Substitutions in an antibody Fv against a DUF1905 domain-containing protein from Propionibacteriales

Target sequence: MEDFSFTAELWQWEAQTTSSWFFVSLPADLADDLRMEAGPPRGFGSIRVEVVIGSSVWKTSVFPSDGTFVLPVKKPVRVKEGIDPGDTVEVSVRPIDD

Starting Fv: VH: QVQLQQSGAELVRPGTSVKISCKASGYKFTPFMMGWVKQRPGHGLEWIGDIEPGKGITNYNEKFKGKATLTADTSSSTAYMQLSSLTSEDSAVYFCATVAPEWSYWGQGTTLTVSS VL: DIQMTQSSSSFSVSLGDRTTITCKASEDIFDEVAWFQQKPGNAPRLLISGAENDLTGVPSRFSGSGSGKDYTLSITSLQTEDVATYYCQQQDHYPLTFGGGTKLEIK

The starting design sits over several aromatic side chains on the target. HC M33, HC V99, HC W103, LC Q91, LC Y94 and LC L96 gather around the target's F44, in a loop. HC Y27, HC F32, HC P101 and HC Y105 lie against its W13, while LC D92 and LC E32 form salt bridges with its R42 and R48, respectively.

All structures and binding changes here are computed, and none has been confirmed by measurement. HC and LC mark the binder's heavy and light chains, each numbered sequentially; residues without a prefix belong to the target.

1. Binding of the target after HC D50->N is predicted to deteriorate. The CDR-H2 aspartate only grazes F44, and the asparagine variant cannot be placed reliably. The charge may matter, but that faint contact doesn't explain the loss. The starting design remains the running best.

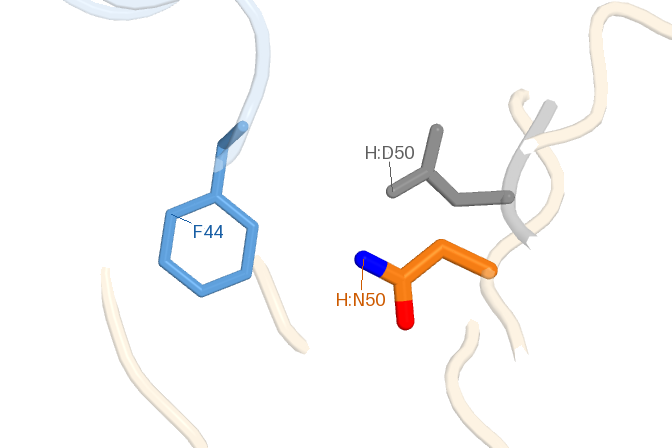
HC D50->N beside the target's F44, with the old side chain gray, the new one orange and target residues blue. The close-ups each come from a single predicted structure, whose polar contacts are dashed; some don't hold up in repeat predictions, and the text doesn't count them.

2. What HC T30->R with HC V99->Y produces is weaker predicted binding. The threonine brushes D66, and the CDR-H3 valine rests against F44. The variant has no dependable pose. Tyrosine could crowd F44, though the arginine may also be responsible. Both are dropped.

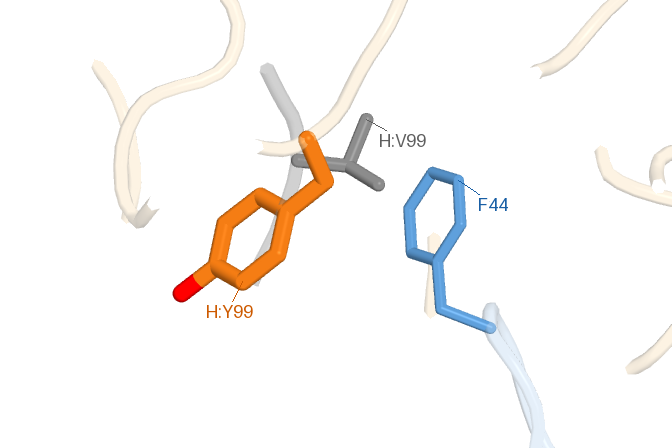
HC V99->Y beside the target's F44.

3. HC G26->R and LC Y94->N on the binder: predicted binding flat vs. the running best. Like the glycine, the arginine just skims A15. The CDR-L3 asparagine gives up tyrosine's packing on G43 and F44 and its hydrogen bonds to the loop backbone. New contacts elsewhere, including a salt bridge from HC K55 to D32, may compensate. Neither is kept.

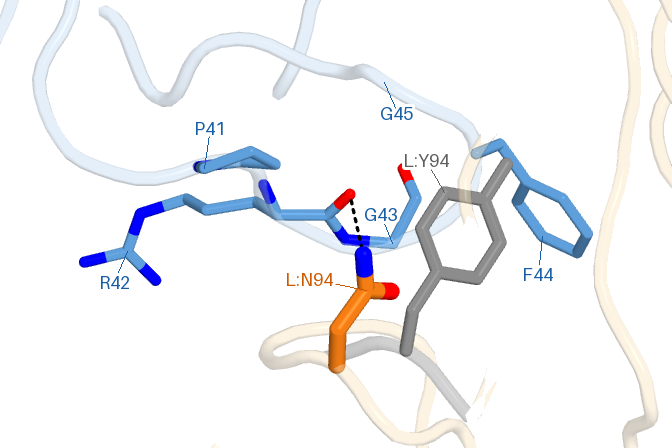
LC Y94->N along the target's loop from P41 to G45.

4. So here's the deal with HC Y105->F plus LC T56->Y: the variant is predicted to bind about the same. Phenylalanine still covers W13, suggesting that this contact depends on the ring. In CDR-L2, tyrosine reaches T18 and S19 where threonine hardly met S20, but the pair brings no net benefit and is set aside.

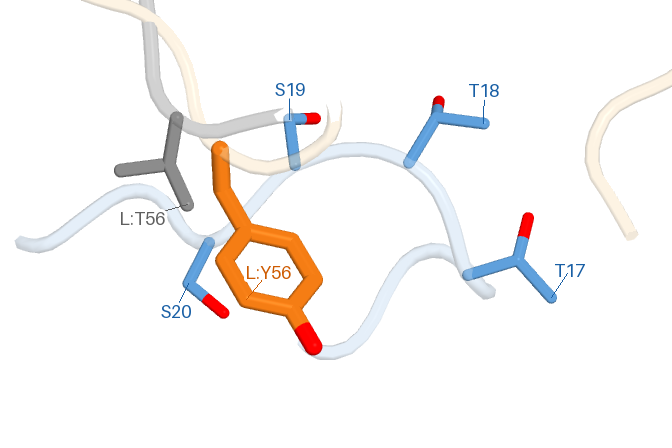
LC T56->Y near the target's T18, S19 and S20.

5. Carrying HC Y27->Q and HC F32->L, the binder forms a modelled interaction that matches that of the running best. Both CDR-H1 positions stay against W13. Glutamine adds a hydrogen bond to it, while leucine loses phenylalanine's contact with W11, so the effects may cancel. Neither goes forward.

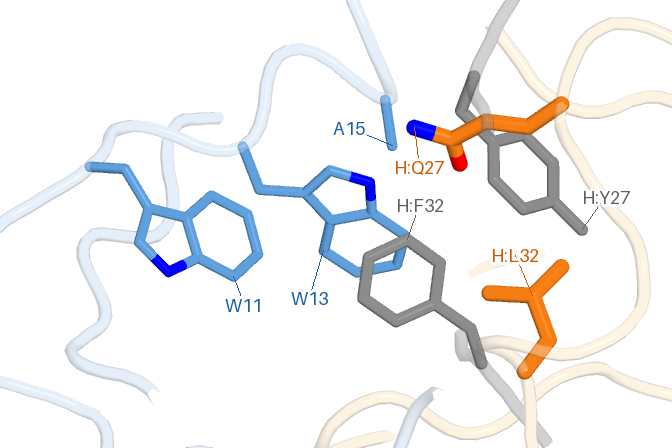
HC Y27->Q and HC F32->L near the target's W11, W13 and A15.

6. Binding after LC Y94->Q and LC L96->Y is predicted to deteriorate. Both original side chains lie against G43 and F44, and the variant's placement is uncertain. Since LC Y94 could be replaced in round 3, crowding by the new tyrosine is a plausible cause, though it isn't tested alone. Both are discarded.

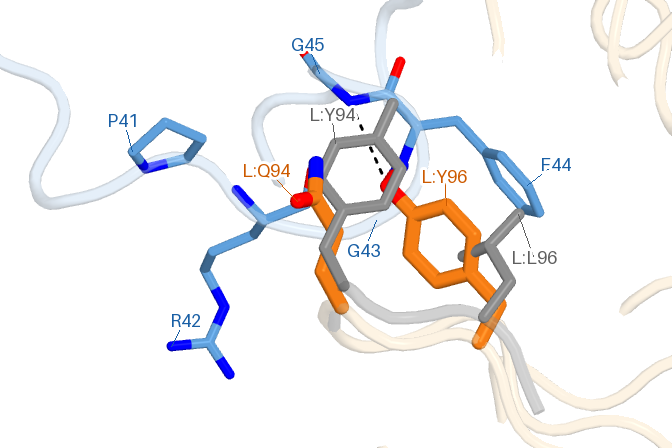
LC Y94->Q and LC L96->Y around the target's G43 and F44.

7. What LC N53->H produces is unaltered predicted binding. The CDR-L2 asparagine is at the fringe of W21, and histidine makes no lasting contact, so there seems little at stake here. The running best stands.

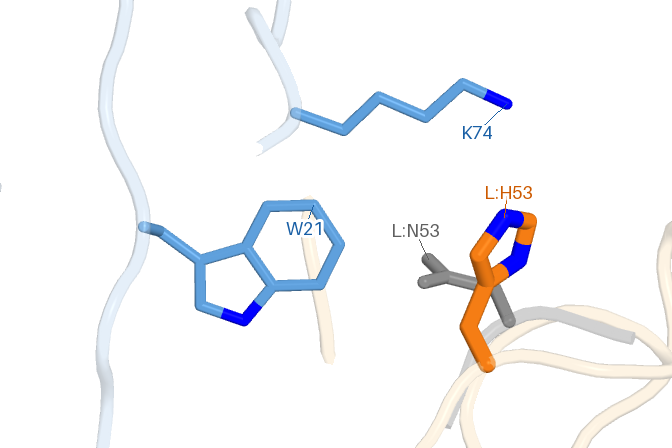
LC N53->H near the target's W21 and K74.

8. HC P101->R and LC L55->F on the binder: predicted binding down vs. the running best. Proline sits against W13 and leucine against W21, but the variant finds no convincing pose. Arginine may disturb CDR-H3 by replacing a rigid ring with a long charged chain, or phenylalanine may crowd W21. Neither is retained.

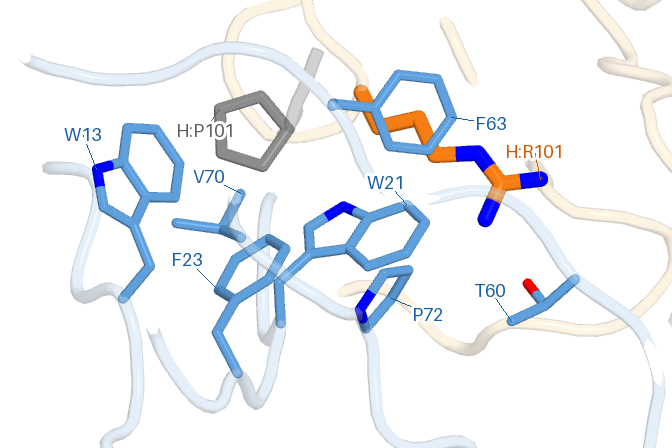
HC P101->R amid target residues including W13, W21, F23 and F63.

9. So here's the deal with HC G54->Y plus HC A100->I: the variant is predicted to bind better. Neither original residue holds a steady contact. Now the CDR-H2 tyrosine lies over D66 and G67, and the CDR-H3 isoleucine meets the strand residues F23 and F63. Burying more surface probably helps, though the credit can't be divided. This becomes the running best.

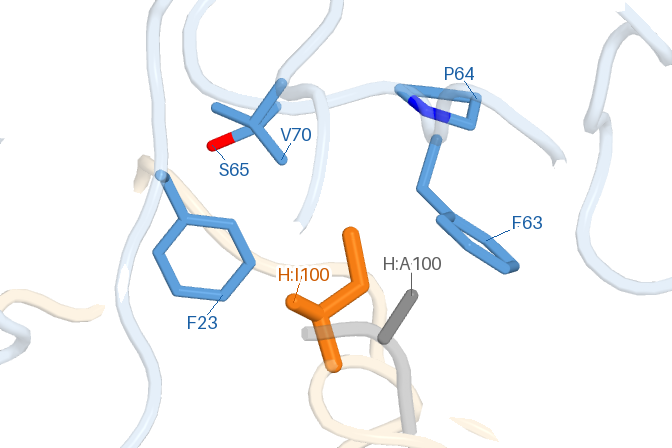
HC A100->I near the target's F23, F63 and P64.

10. Carrying HC F32->I and LC D54->Q, the binder forms a modelled interaction weaker than that of the running best. Phenylalanine contacts W13, the aspartate has no regular partner, and the variant can't be positioned with confidence. Leucine was tolerated in round 5, so isoleucine's branching near the backbone could be the trouble, as could the LC substitution. Both are dropped.

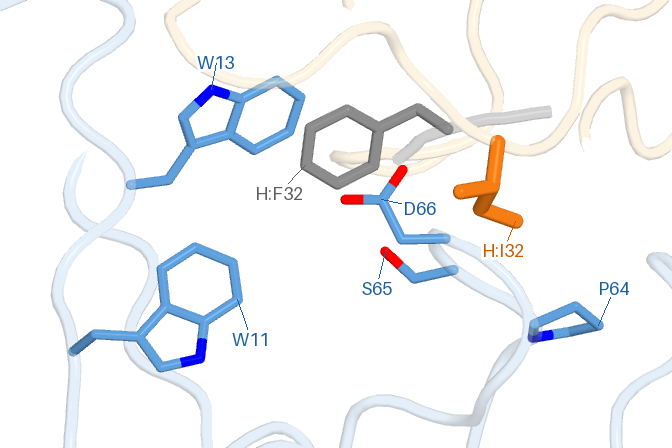
HC F32->I near the target's W11 and W13.

11. Binding after LC F30->L and LC D92->E is predicted to remain comparable. Leucine takes over the contact with D98. Glutamate preserves the salt bridge to R42 and the backbone hydrogen bond to G43, so either acid appears to serve. The running best is unchanged.

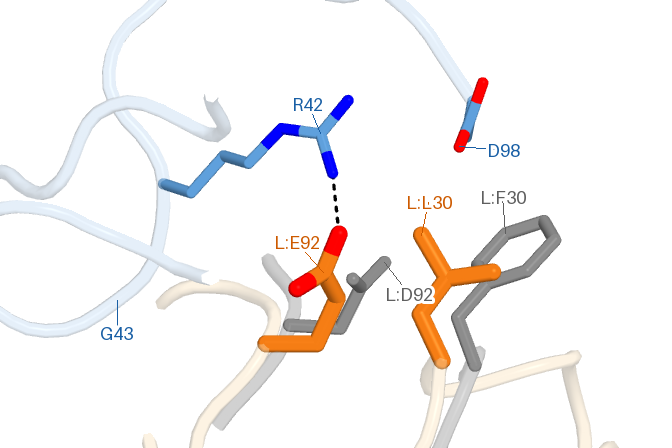
LC F30->L and LC D92->E beside the target's R42, G43 and D98.

12. What HC K28->T with LC Q91->N produces is tighter predicted binding. Threonine brushes E14 where lysine had no steady partner, and the shorter CDR-L3 amide stays against F44. These small differences don't explain much. The gain may come from a subtle reseating, since HC E52 now hydrogen-bonds to the G67 backbone and HC K55 pairs with D32. Both carry forward.

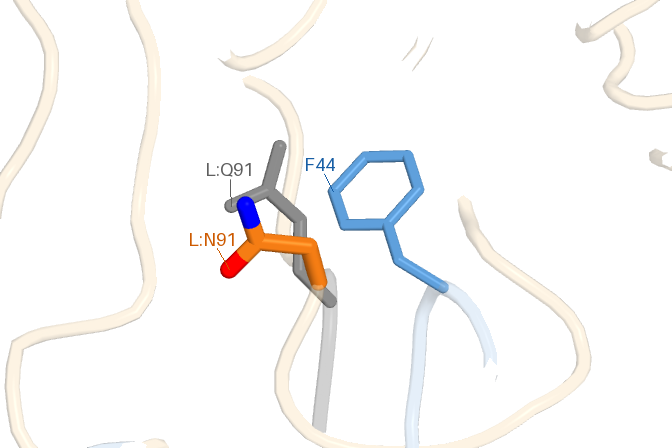
LC Q91->N beside the target's F44.

13. LC E32->R on the binder: predicted binding up vs. the running best. This CDR-L1 charge reversal sacrifices the salt bridge to R48. Arginine still hydrogen-bonds to S61, adds bonds to S46 and the G43 backbone, and lies against F63. Its reach and hydrogen-bond donors seem to be worth more than the ion pair. CDR-H3 also resettles, with HC I100 moving onto W13 and HC P101 onto F23. The arginine is kept.

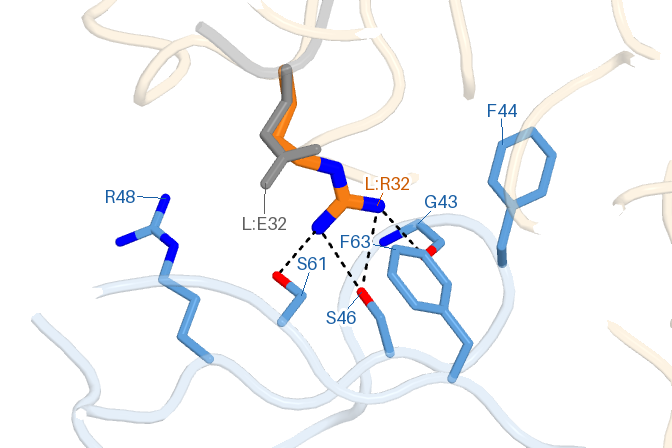
LC E32->R among the target's G43, S46, R48, S61 and F63.

14. So here's the deal with the LC F30->W variant: it is predicted to bind about the same. Phenylalanine now rests on R48, and tryptophan extends that contact to K59 and I96. Losses at W21 and T18 elsewhere may offset the extra coverage. Phenylalanine stays.

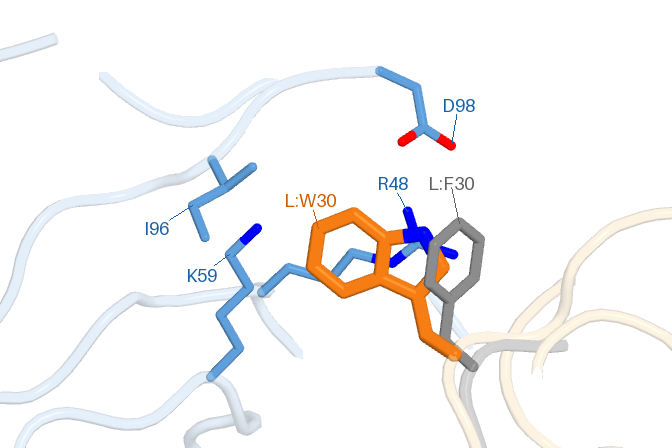
LC F30->W near the target's R48, K59 and I96.

15. Carrying HC P31->K, the binder forms a modelled interaction stronger than that of the running best. By this stage proline only skims S65 and D66. Lysine lays its chain against W11, forms a salt bridge with D66 and hydrogen-bonds to S65 through its backbone. Neighboring HC T30 also gains hydrogen bonds to D66. The complementary charge probably helps, as may a less constrained CDR-H1. The lysine carries forward.

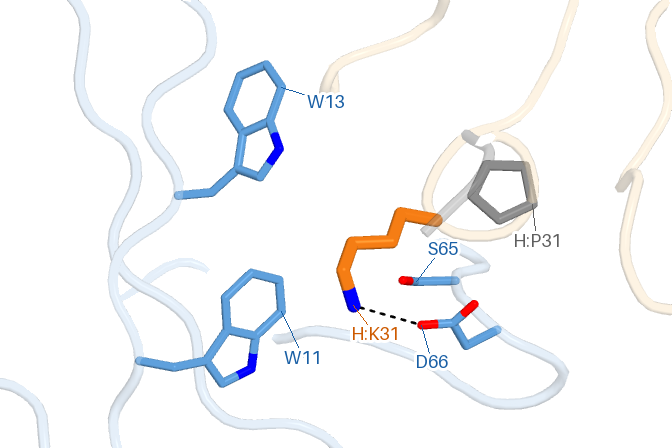
HC P31->K near the target's W11, S65 and D66.

16. Binding after HC N59->T is predicted to remain comparable. The CDR-H2 asparagine scarcely reaches P41, and threonine has no persistent contact, which suggests a peripheral position. The substitution isn't kept.

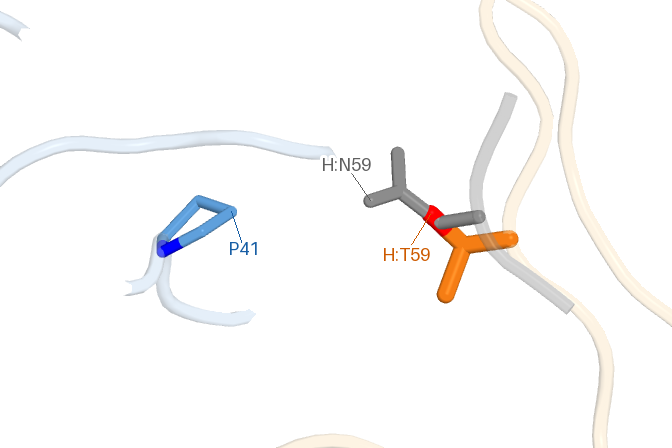
HC N59->T near the target's P41.

17. What HC W103->F with LC F30->H produces is tighter predicted binding. The smaller CDR-H3 ring still meets F44. Histidine settles against R48 and D98, which phenylalanine only brushes in the running best, and LC E52 gains contact with K74. A better fit at F44 or a polar ring among charged residues could account for it, but neither is isolated. Both are kept.

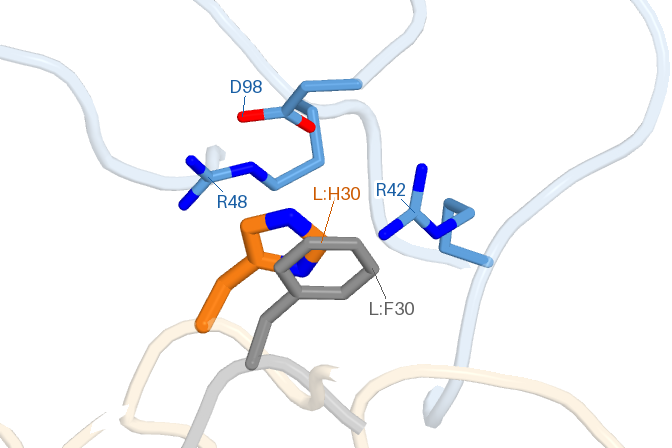
LC F30->H near the target's R42, R48 and D98.

The round 17 design is the overall best, with a confidently modelled interface and far better predicted binding than the start. It carries HC K28->T, HC P31->K, HC G54->Y, HC A100->I, HC W103->F, LC F30->H, LC E32->R and LC Q91->N.

Final Fv: VH: QVQLQQSGAELVRPGTSVKISCKASGYTFTKFMMGWVKQRPGHGLEWIGDIEPYKGITNYNEKFKGKATLTADTSSSTAYMQLSSLTSEDSAVYFCATVIPEFSYWGQGTTLTVSS VL: DIQMTQSSSSFSVSLGDRTTITCKASEDIHDRVAWFQQKPGNAPRLLISGAENDLTGVPSRFSGSGSGKDYTLSITSLQTEDVATYYCQQNDHYPLTFGGGTKLEIK

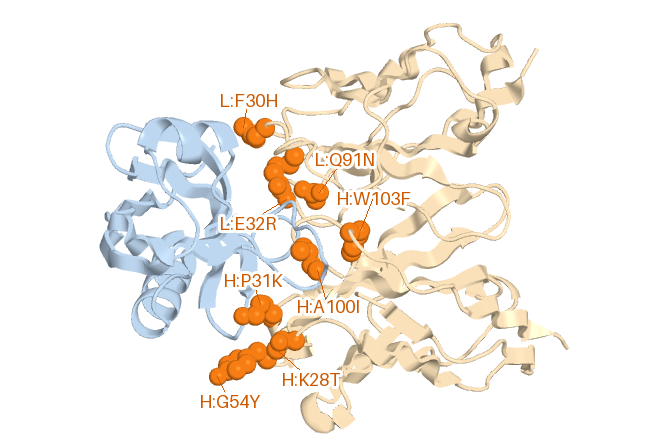
The whole final complex, with the target pale blue, the binder pale orange and side chains that differ from the start as orange spheres.

The predictions favor a close, mostly nonpolar fit around the target's aromatics. F44 is enclosed by HC M33, HC V99, HC F103, LC N91, LC Y94 and LC L96. W13, W21, F23 and F63 are served by hydrophobic side chains at HC F32, HC I100, HC P101 and HC Y105.

Around that core, they favor lysine at HC 31 facing D66, with tyrosine at HC 54 alongside, and an acid at LC 92 facing R42. Arginine is preferred to glutamate at LC 32, although only its F63 contact persists in the final model. Extra bulk at LC 30 brings no predicted gain.

Avoid removing the charge at HC D50. Be wary, too, of tyrosine at HC 99 or LC 96, arginine at HC 101, phenylalanine at LC 55 and isoleucine at HC 32. Each appears in a variant predicted to bind worse, though always alongside another substitution.